Biochemist: What surface of the target does this binder cover?

Structural biologist: A stretch of beta sheet and its flanking loops on a galectin from catfish (Siluroidei), including the groove where galectins typically hold their sugar. The binder lays two helices against it. Every complex we discuss is a computer model, and every binding outcome a prediction, not a measurement.

Biochemist: The target sequence is MPLPHGVYDKMLITIQAEPRPSAQRFAINLCKNKDIAFHLNPRFEENGHTVIVRNTMLNNVWGAEERAASSFPFVRGKPFEVKILCTQNEFKVAVNKTHLLEYKHRVRELNQINHLTVIDDVKLISVNVETLN

The starting minibinder, 69 residues long, is MSYKEMAEIVEKLIEEVISILDRLNQIAYNLDKMKKGKKNKKAMKKVKKLMKIYGEILSELHDLLEILQ

This is the structural model for those sequences.
Amino acid sequence: MPLPHGVYDKMLITIQAEPRPSAQRFAINLCKNKDIAFHLNPRFEENGHTVIVRNTMLNNVWGAEERAASSFPFVRGKPFEVKILCTQNEFKVAVNKTHLLEYKHRVRELNQINHLTVIDDVKLISVNVETLN
Amino acid sequence: MSYKEMAEIVEKLIEEVISILDRLNQIAYNLDKMKKGKKNKKAMKKVKKLMKIYGEILSELHDLLEILQ
């Protein structure tokens, strides 16, 4: 999905989606062309537990993972809402109206983060973009 | 088959290769958490080589997509 003006301060992206009944993992990506500026990657099964991995891919190489989160709100077969708020310094992520995590910008050319993808074991329902006042 | 339909197939292939790279990175993460013996070092070297190979494949798929669009 194109983001024709890139991302910017006070941009709010709302994603409605549903993990497949047998989901192992899925990802929501904010991309600068071929690079992945923000890879949001819930995993339902990793060494006996759930985890939400975040990373950036530059020149087809993964950077350092971030894994800390307060909860794992995703449930196989159950629709969810993700809100991604872009600020000057970070992405703020809420799931089902509850704050979940932040991701400090590694790709700082925000206006060049021009594409959104949703991949792997998830069904995309809708995407909405708005600017907060 | 149209160029648009071929481009859609290539877009799907790109998603699959990104997923492969993510899974290889998971293996690297687990190897990095383990005791660094001979087997661990040999496995890490192979995983890094595979990530480089799939990174090159991803680059070629992006080039193909650009041609088809």

Take p.Asp22Ser. In the binder's first helix, Asp22 forms salt bridges with target Arg25 and Arg43 and rests against target Trp62. Should this variant be considered a downgrade?

Structural biologist: Yes, a large predicted downgrade, with no reliable docking. Serine cannot supply the charge that pairs with those arginines, which may matter in this sequence. The starting design remains the running best.

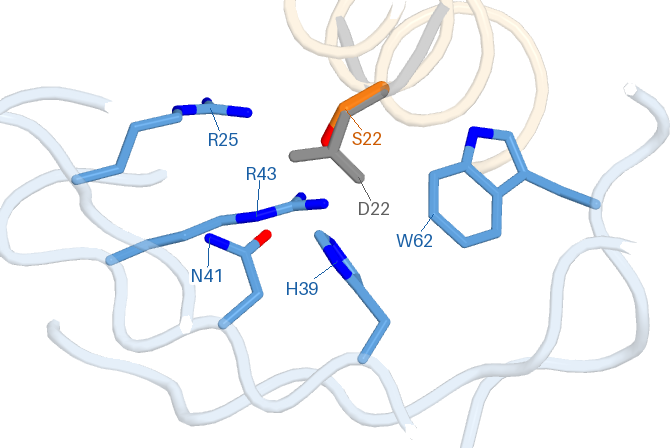
Substitution p.Asp22Ser on the earlier design's pose, near target Arg25, Arg43 and Trp62, with the old side chain gray, the new one orange and target residues blue. Each close-up shows one of several predicted models, with close polar atoms joined by dashes; a bond that most other predictions lack is treated as absent in the text.

Biochemist: Further along that helix, Asn30 hydrogen-bonds to target Asn47. Is p.Asn30His something I'd regret ordering?

Structural biologist: No, it improves predicted binding and becomes the running best. His30 keeps the Asn47 bond and also bonds to and lies against target Glu46, although binder Gln26 loses its own Glu46 bond. The larger polar ring probably engages this loop more fully.

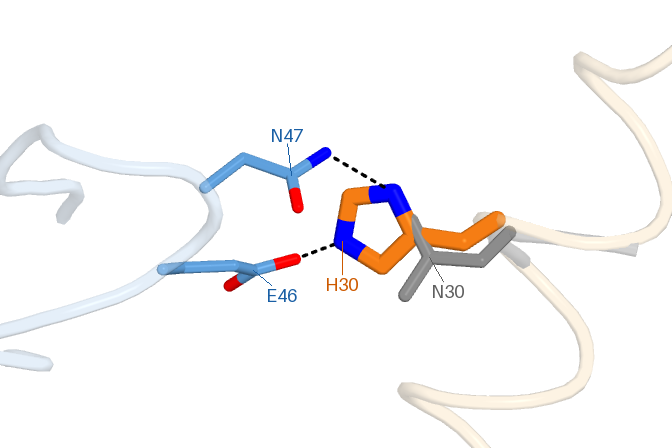
Substitution p.Asn30His with target Glu46 and Asn47.

Biochemist: Is p.Asp22Ser/p.Leu58Lys an upgrade or a downgrade? Asp22 still holds the two arginines, and Leu58, in the second helix, leans on target Asn60.

Structural biologist: A large predicted downgrade, and the model cannot settle on a pose. The missing salt bridges could contribute, but the effects of the two substitutions can't be separated.

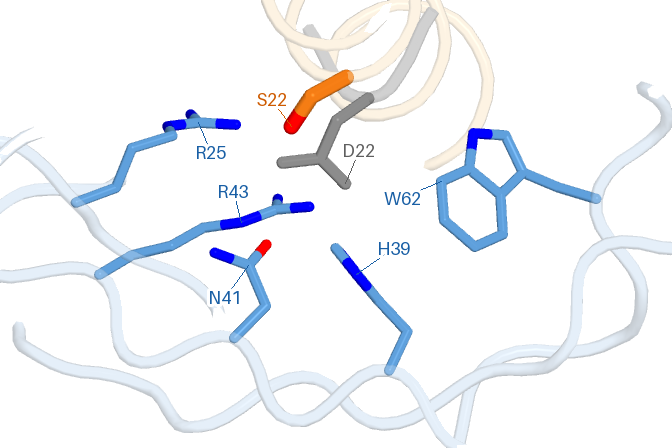
Substitution p.Asp22Ser on the earlier pose, with target Arg25, Arg43 and Trp62.

Biochemist: Does p.Asp22Ser/p.Asp32Lys count as a downgrade? It changes the same arginine-binding aspartate, plus Asp32, a first-helix residue with no steady target contact.

Structural biologist: No, it is a predicted upgrade, and both substitutions join His30 in the running best. Ser22 hydrogen-bonds to target Arg25, while Lys32 makes no lasting contact. So the salt bridges are dispensable in this setting. The contacts don't explain the gain, and neither substitution can take sole credit.

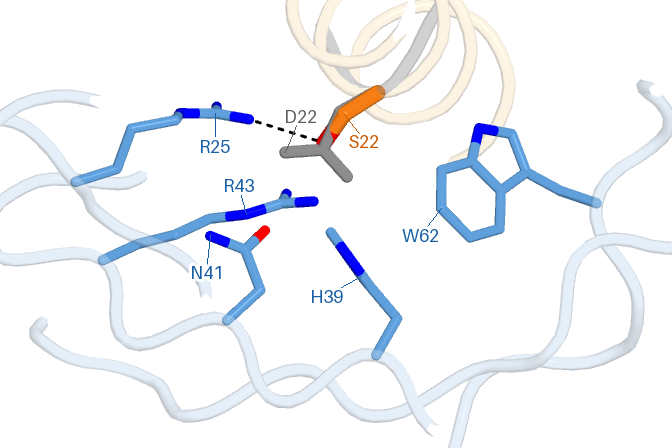
Substitution p.Asp22Ser with target Arg25, His39, Arg43 and Trp62.

Biochemist: Binder Gln26 hydrogen-bonds to target Arg25 and sits against Arg43 and Glu46. Would I regret ordering p.Gln26Arg?

Structural biologist: Probably; predicted binding gets much worse. Arg26 gains a salt bridge to Glu46 and a bond to the backbone of target Glu45, but loses the Arg25 bond and brings positive charge close to Arg43. Neutral glutamine seems better suited to a spot bordered by both charges.

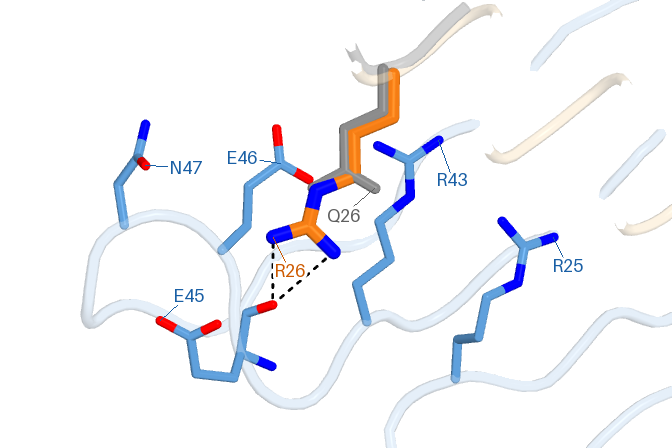
Substitution p.Gln26Arg with target Arg25, Arg43, Glu45 and Glu46.

Biochemist: Leu21, in the first helix, nestles against target Met57, and its backbone hydrogen-bonds to target Trp62. Upgrade or downgrade for p.Leu21Ile?

Structural biologist: A steep predicted downgrade, with no dependable binding mode. Isoleucine is just as hydrophobic but branches nearer the backbone, so I suspect shape matters here.

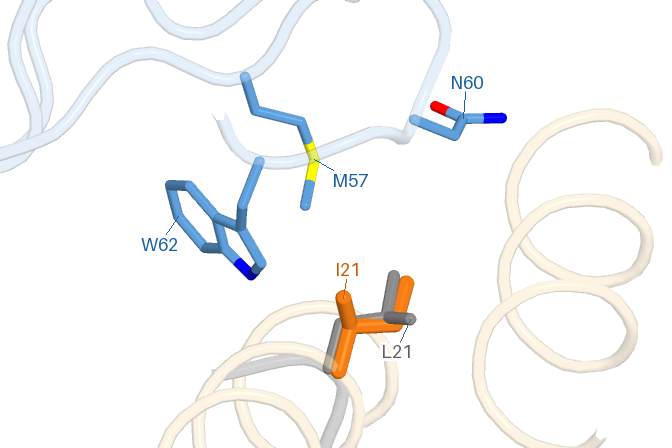
Substitution p.Leu21Ile on the earlier pose, with target Met57, Asn60 and Trp62.

Biochemist: Should I consider p.Glu15Lys/p.His30Gln a downgrade? Glu15, in the first helix, touches target Ile119, and His30 now bonds to and rests on Glu46.

Structural biologist: Yes, a large one in the prediction, and the binder's placement becomes uncertain. The charge reversal, the loss of the ring, or both could be responsible.

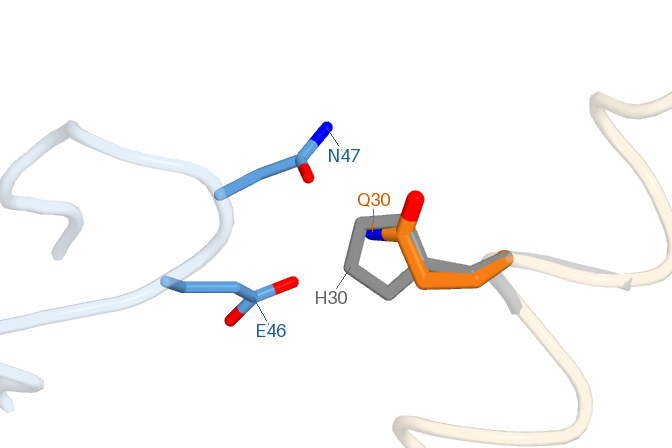
Substitution p.His30Gln on the earlier pose, with target Glu46 and Asn47.

Biochemist: On the same helix, Ile18 contacts target Ile36, and Tyr29 lies against target Arg67. Is p.Ile18Val/p.Tyr29Trp an order I'd regret?

Structural biologist: Probably; modelled binding falls sharply. The binder shifts, and neither new residue keeps a steady contact. Valine may be too short to reach Ile36, or tryptophan too bulky for its place.

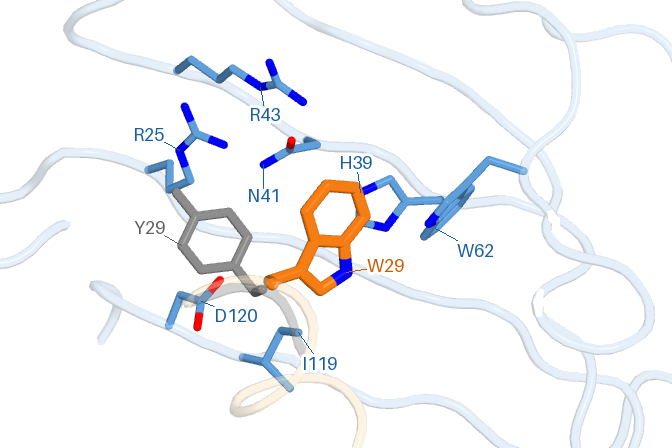
Substitution p.Tyr29Trp, with the old binder laid onto the new pose and target residues including Arg25, Arg43, Trp62 and Ile119.

Biochemist: Which way does p.Ser22Tyr/p.His30Ser go? Ser22 bonds to target Arg25, and His30 to target Glu46.

Structural biologist: Far down, by prediction, with no convincing pose. Tyrosine could crowd the groove, and serine might fall short of Glu46, but this pair can't distinguish those explanations.

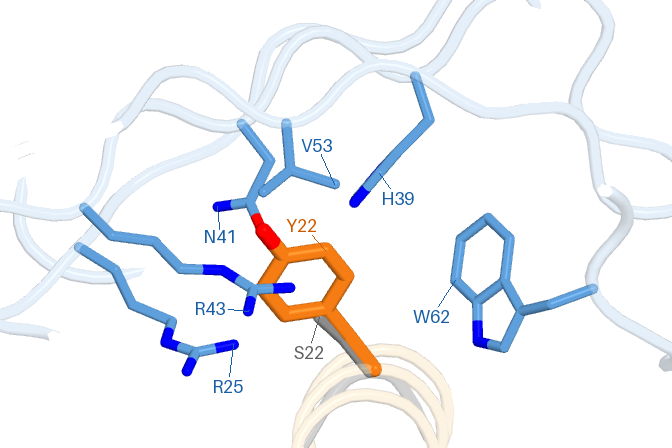
Substitution p.Ser22Tyr on the earlier pose, with target Arg25, His39, Arg43 and Trp62.

Biochemist: In the second helix, Glu56 has no steady partner, and Asp63 forms a salt bridge with target Lys34. Is p.Glu56Lys/p.Asp63Glu a downgrade from the running best?

Structural biologist: No, the prediction is essentially a lateral move, so the running best stays. Neither new side chain holds on to the target. The Lys34 salt bridge disappears at no evident net cost, suggesting it contributes little.

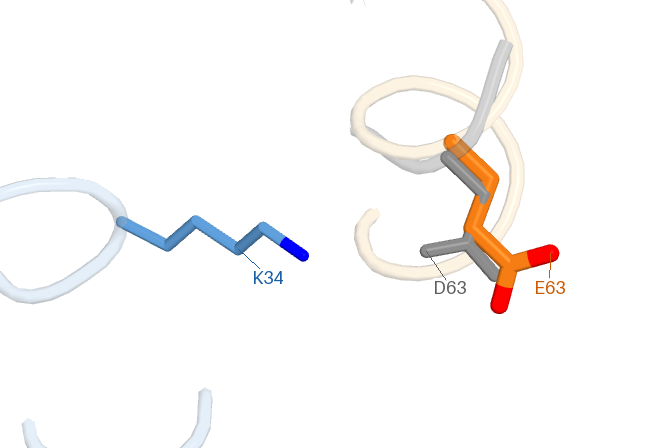
Substitution p.Asp63Glu with target Lys34.

Biochemist: Would I regret p.Leu21Tyr/p.His30Tyr? It replaces the leucine against target Met57 and the histidine against target Glu46.

Structural biologist: Probably; binding is predicted to be far worse, and no clear docking emerges. Tyrosine may overfill the space at position 21, though the change at 30 could also contribute.

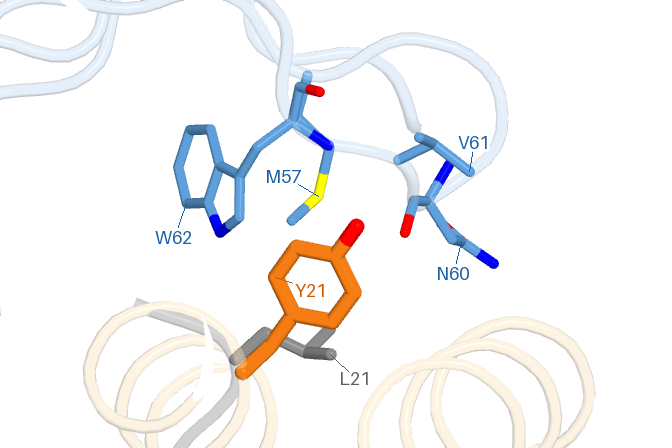
Substitution p.Leu21Tyr on the earlier pose, with target Met57, Asn60, Val61 and Trp62.

Biochemist: Is p.His30Gln/p.Lys33Arg an upgrade or a downgrade? His30 has its Glu46 contacts, while binder Lys33 has no steady ones.

Structural biologist: Neither; a sideways move in the model, and it isn't carried forward. Gln30 bonds to target Asn47 instead, and Arg33 stays unengaged. Glutamine can apparently serve this loop too. That casts suspicion on p.Glu15Lys in the earlier pair, without proving it responsible.

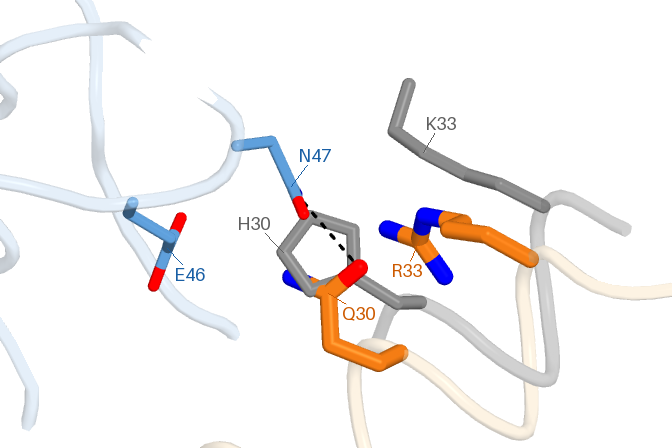
Substitutions p.His30Gln/p.Lys33Arg with target Glu46 and Asn47.

Biochemist: Should p.Tyr29Gln, which replaces the ring lying on target Arg67, be considered a downgrade?

Structural biologist: No, predicted binding is about level, and the running best keeps Tyr29. Gln29 rests on target Glu65. Binder Glu15 gains contact with target Thr117, Ser22 touches target Trp62, and binder Arg23 forms a salt bridge with target Asp120. Meanwhile, binder Asn25 loses its Glu65 bond, Gln26 its packing on Glu46, and His30 its Glu46 bond. The gains and losses plausibly cancel.

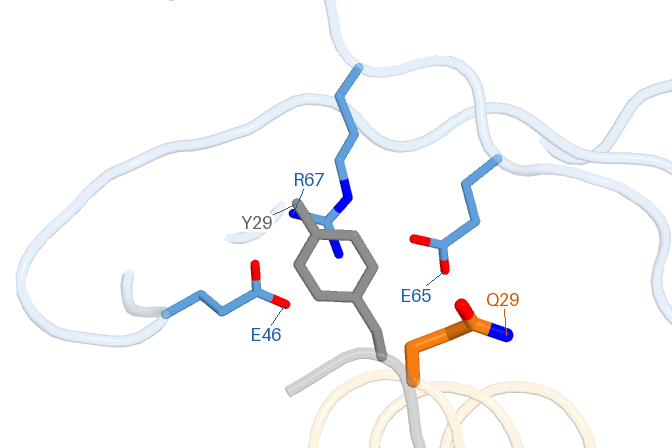
Substitution p.Tyr29Gln with target Glu46, Glu65 and Arg67.

Biochemist: And would I regret ordering p.Gln26Arg/p.Tyr29Trp? Gln26 sits among target Arg25, Arg43 and Glu46, and Tyr29 against Arg67.

Structural biologist: Probably; expected binding is much poorer, and the pose is unresolved. Arg26 was already unfavorable alone, perhaps through repulsion from Arg43, and tryptophan doesn't rescue it.

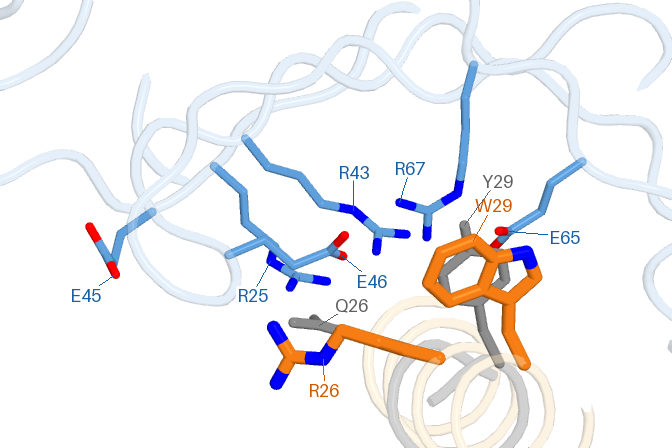
Substitutions p.Gln26Arg/p.Tyr29Trp with target Arg25, Arg43, Glu46 and Arg67.

Biochemist: Leu21 meets target Met57 and Trp62, and Leu58 meets target Asn60. Is p.Leu21Asp/p.Leu58Met a step up or down?

Structural biologist: A long step down in the prediction, with no trustworthy complex. I suspect the short, charged aspartate beside nonpolar Met57, although methionine's share is unknown.

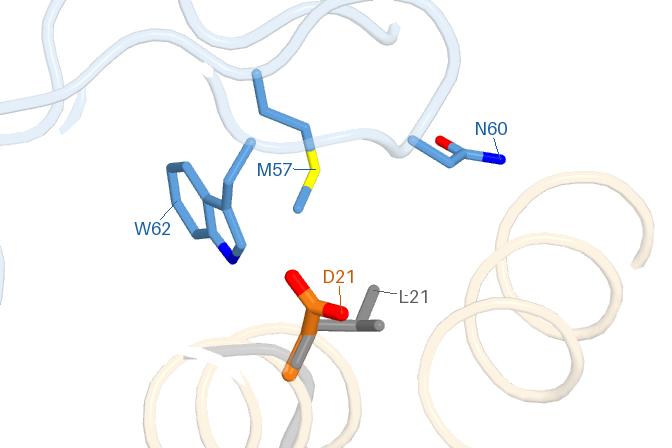
Substitution p.Leu21Asp on the earlier pose, with target Met57, Asn60 and Trp62.

Biochemist: Is p.Leu21Glu, on its own at that Met57 contact, a downgrade?

Structural biologist: Yes, a large predicted one, again without a settled pose. Partly burying a carboxylate is probably costly. Together with the isoleucine result, this suggests the site needs both leucine's hydrophobicity and its shape.

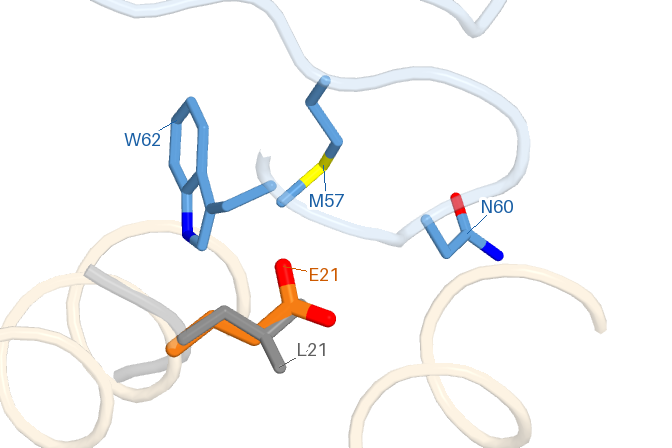
Substitution p.Leu21Glu on the earlier pose, with target Met57, Asn60 and Trp62.

Biochemist: Gly55, in the second helix, hydrogen-bonds through its backbone to target Asn60. Is p.Gly55Asp something I'd regret?

Structural biologist: Probably; computed binding drops severely, and the model finds no firm placement. Having no side chain may be what lets glycine approach that loop so closely.

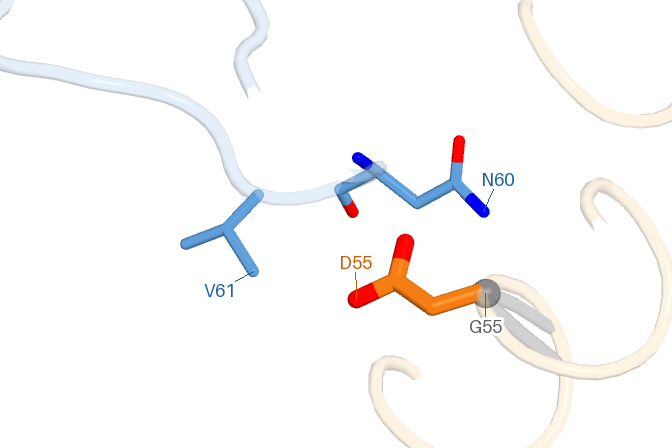
Substitution p.Gly55Asp on the earlier pose, with target Asn60 and Val61.

Biochemist: Nearby, Leu58 leans on target Asn60, and binder Ser59 only grazes it. Is p.Leu58Lys/p.Ser59Asp an upgrade or a downgrade?

Structural biologist: A predicted upgrade, and the new running best. Both new side chains hydrogen-bond to Asn60, and Lys58 also reaches the backbone of target Lys34. Polar partners seem to suit these loops. The credit belongs to the pair, since Lys58 also appeared in a poor variant and Asp59 never appears alone.

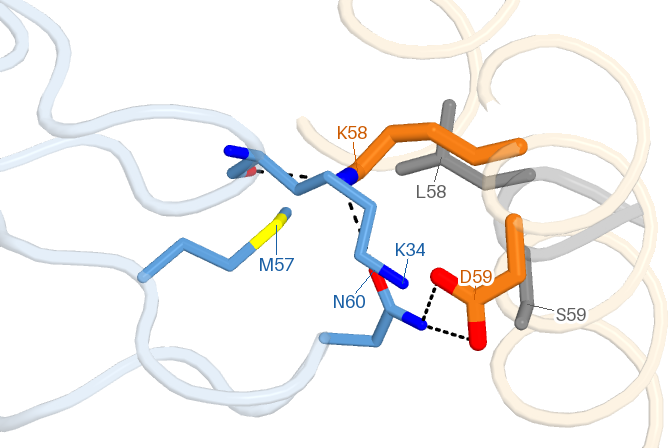
Substitutions p.Leu58Lys/p.Ser59Asp with target Lys34, Met57 and Asn60.

Biochemist: Should p.Tyr29Ser/p.Glu56Leu be considered a downgrade? Tyr29 rests on target Arg67, and Glu56 now just brushes target Asn60.

Structural biologist: Yes, a large predicted downgrade, with the docking left uncertain. Serine may be too small to make the contact that tyrosine or glutamine can, or leucine may sit poorly beside the polar loop. Neither substitution is kept.

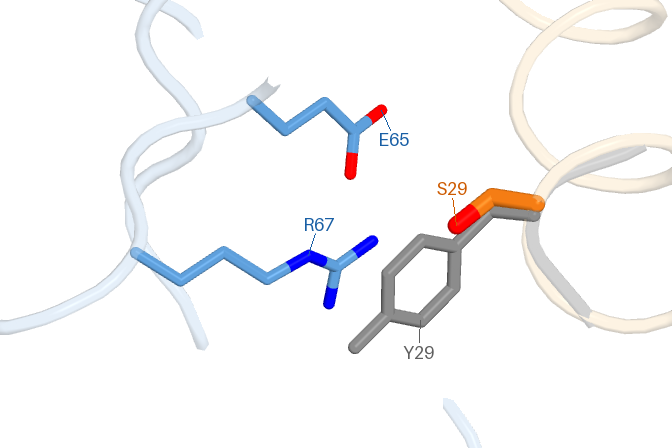
Substitution p.Tyr29Ser on the earlier pose, with target Glu65 and Arg67.

Biochemist: Which design is best overall?

Structural biologist: The one carrying p.Asp22Ser/p.Asn30His/p.Asp32Lys/p.Leu58Lys/p.Ser59Asp. It is predicted to bind far better than the start, and its interface is modelled with confidence. Its sequence is MSYKEMAEIVEKLIEEVISILSRLNQIAYHLKKMKKGKKNKKAMKKVKKLMKIYGEIKDELHDLLEILQ

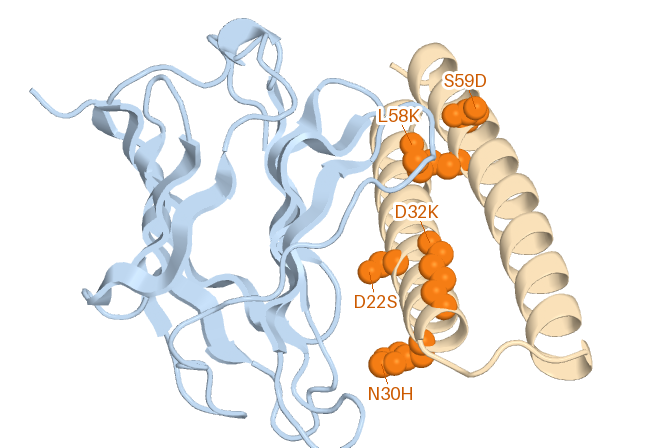
The final complex, with the target pale blue, the binder pale orange and side chains that differ from the start as orange spheres.

Biochemist: So what does this target want from a binder?

Structural biologist: The predictions favor a close hydrophobic fit surrounded by hydrogen bonds. On the first helix, that means Leu21 against target Met57, with Ile18 on Ile36 and Ile119. Neutral Gln26 suits target Arg25, Arg43 and Glu46. Small, polar Ser22 bonds to target Arg25 and His39, though it is favored only alongside His30 and Lys32. Position 30 suits a polar side chain that reaches the Glu46–Asn47 loop, histidine or perhaps glutamine, and position 29 accepts tyrosine or glutamine. Binder Ser19 and Asn25 add bonds to target Asp120 and Glu65, but their importance is untested.

On the second helix, the predictions favor glycine at 55 and the Lys58–Asp59 pair, all bonding to target Asn60, while the salt bridge from position 63 looks optional. They argue against replacing Leu21, even with isoleucine, and against arginine at 26 or aspartate at 55. Lysine at 15, valine at 18, tyrosine at 22, and tryptophan or serine at 29 also warrant caution, though each appears only in paired substitutions.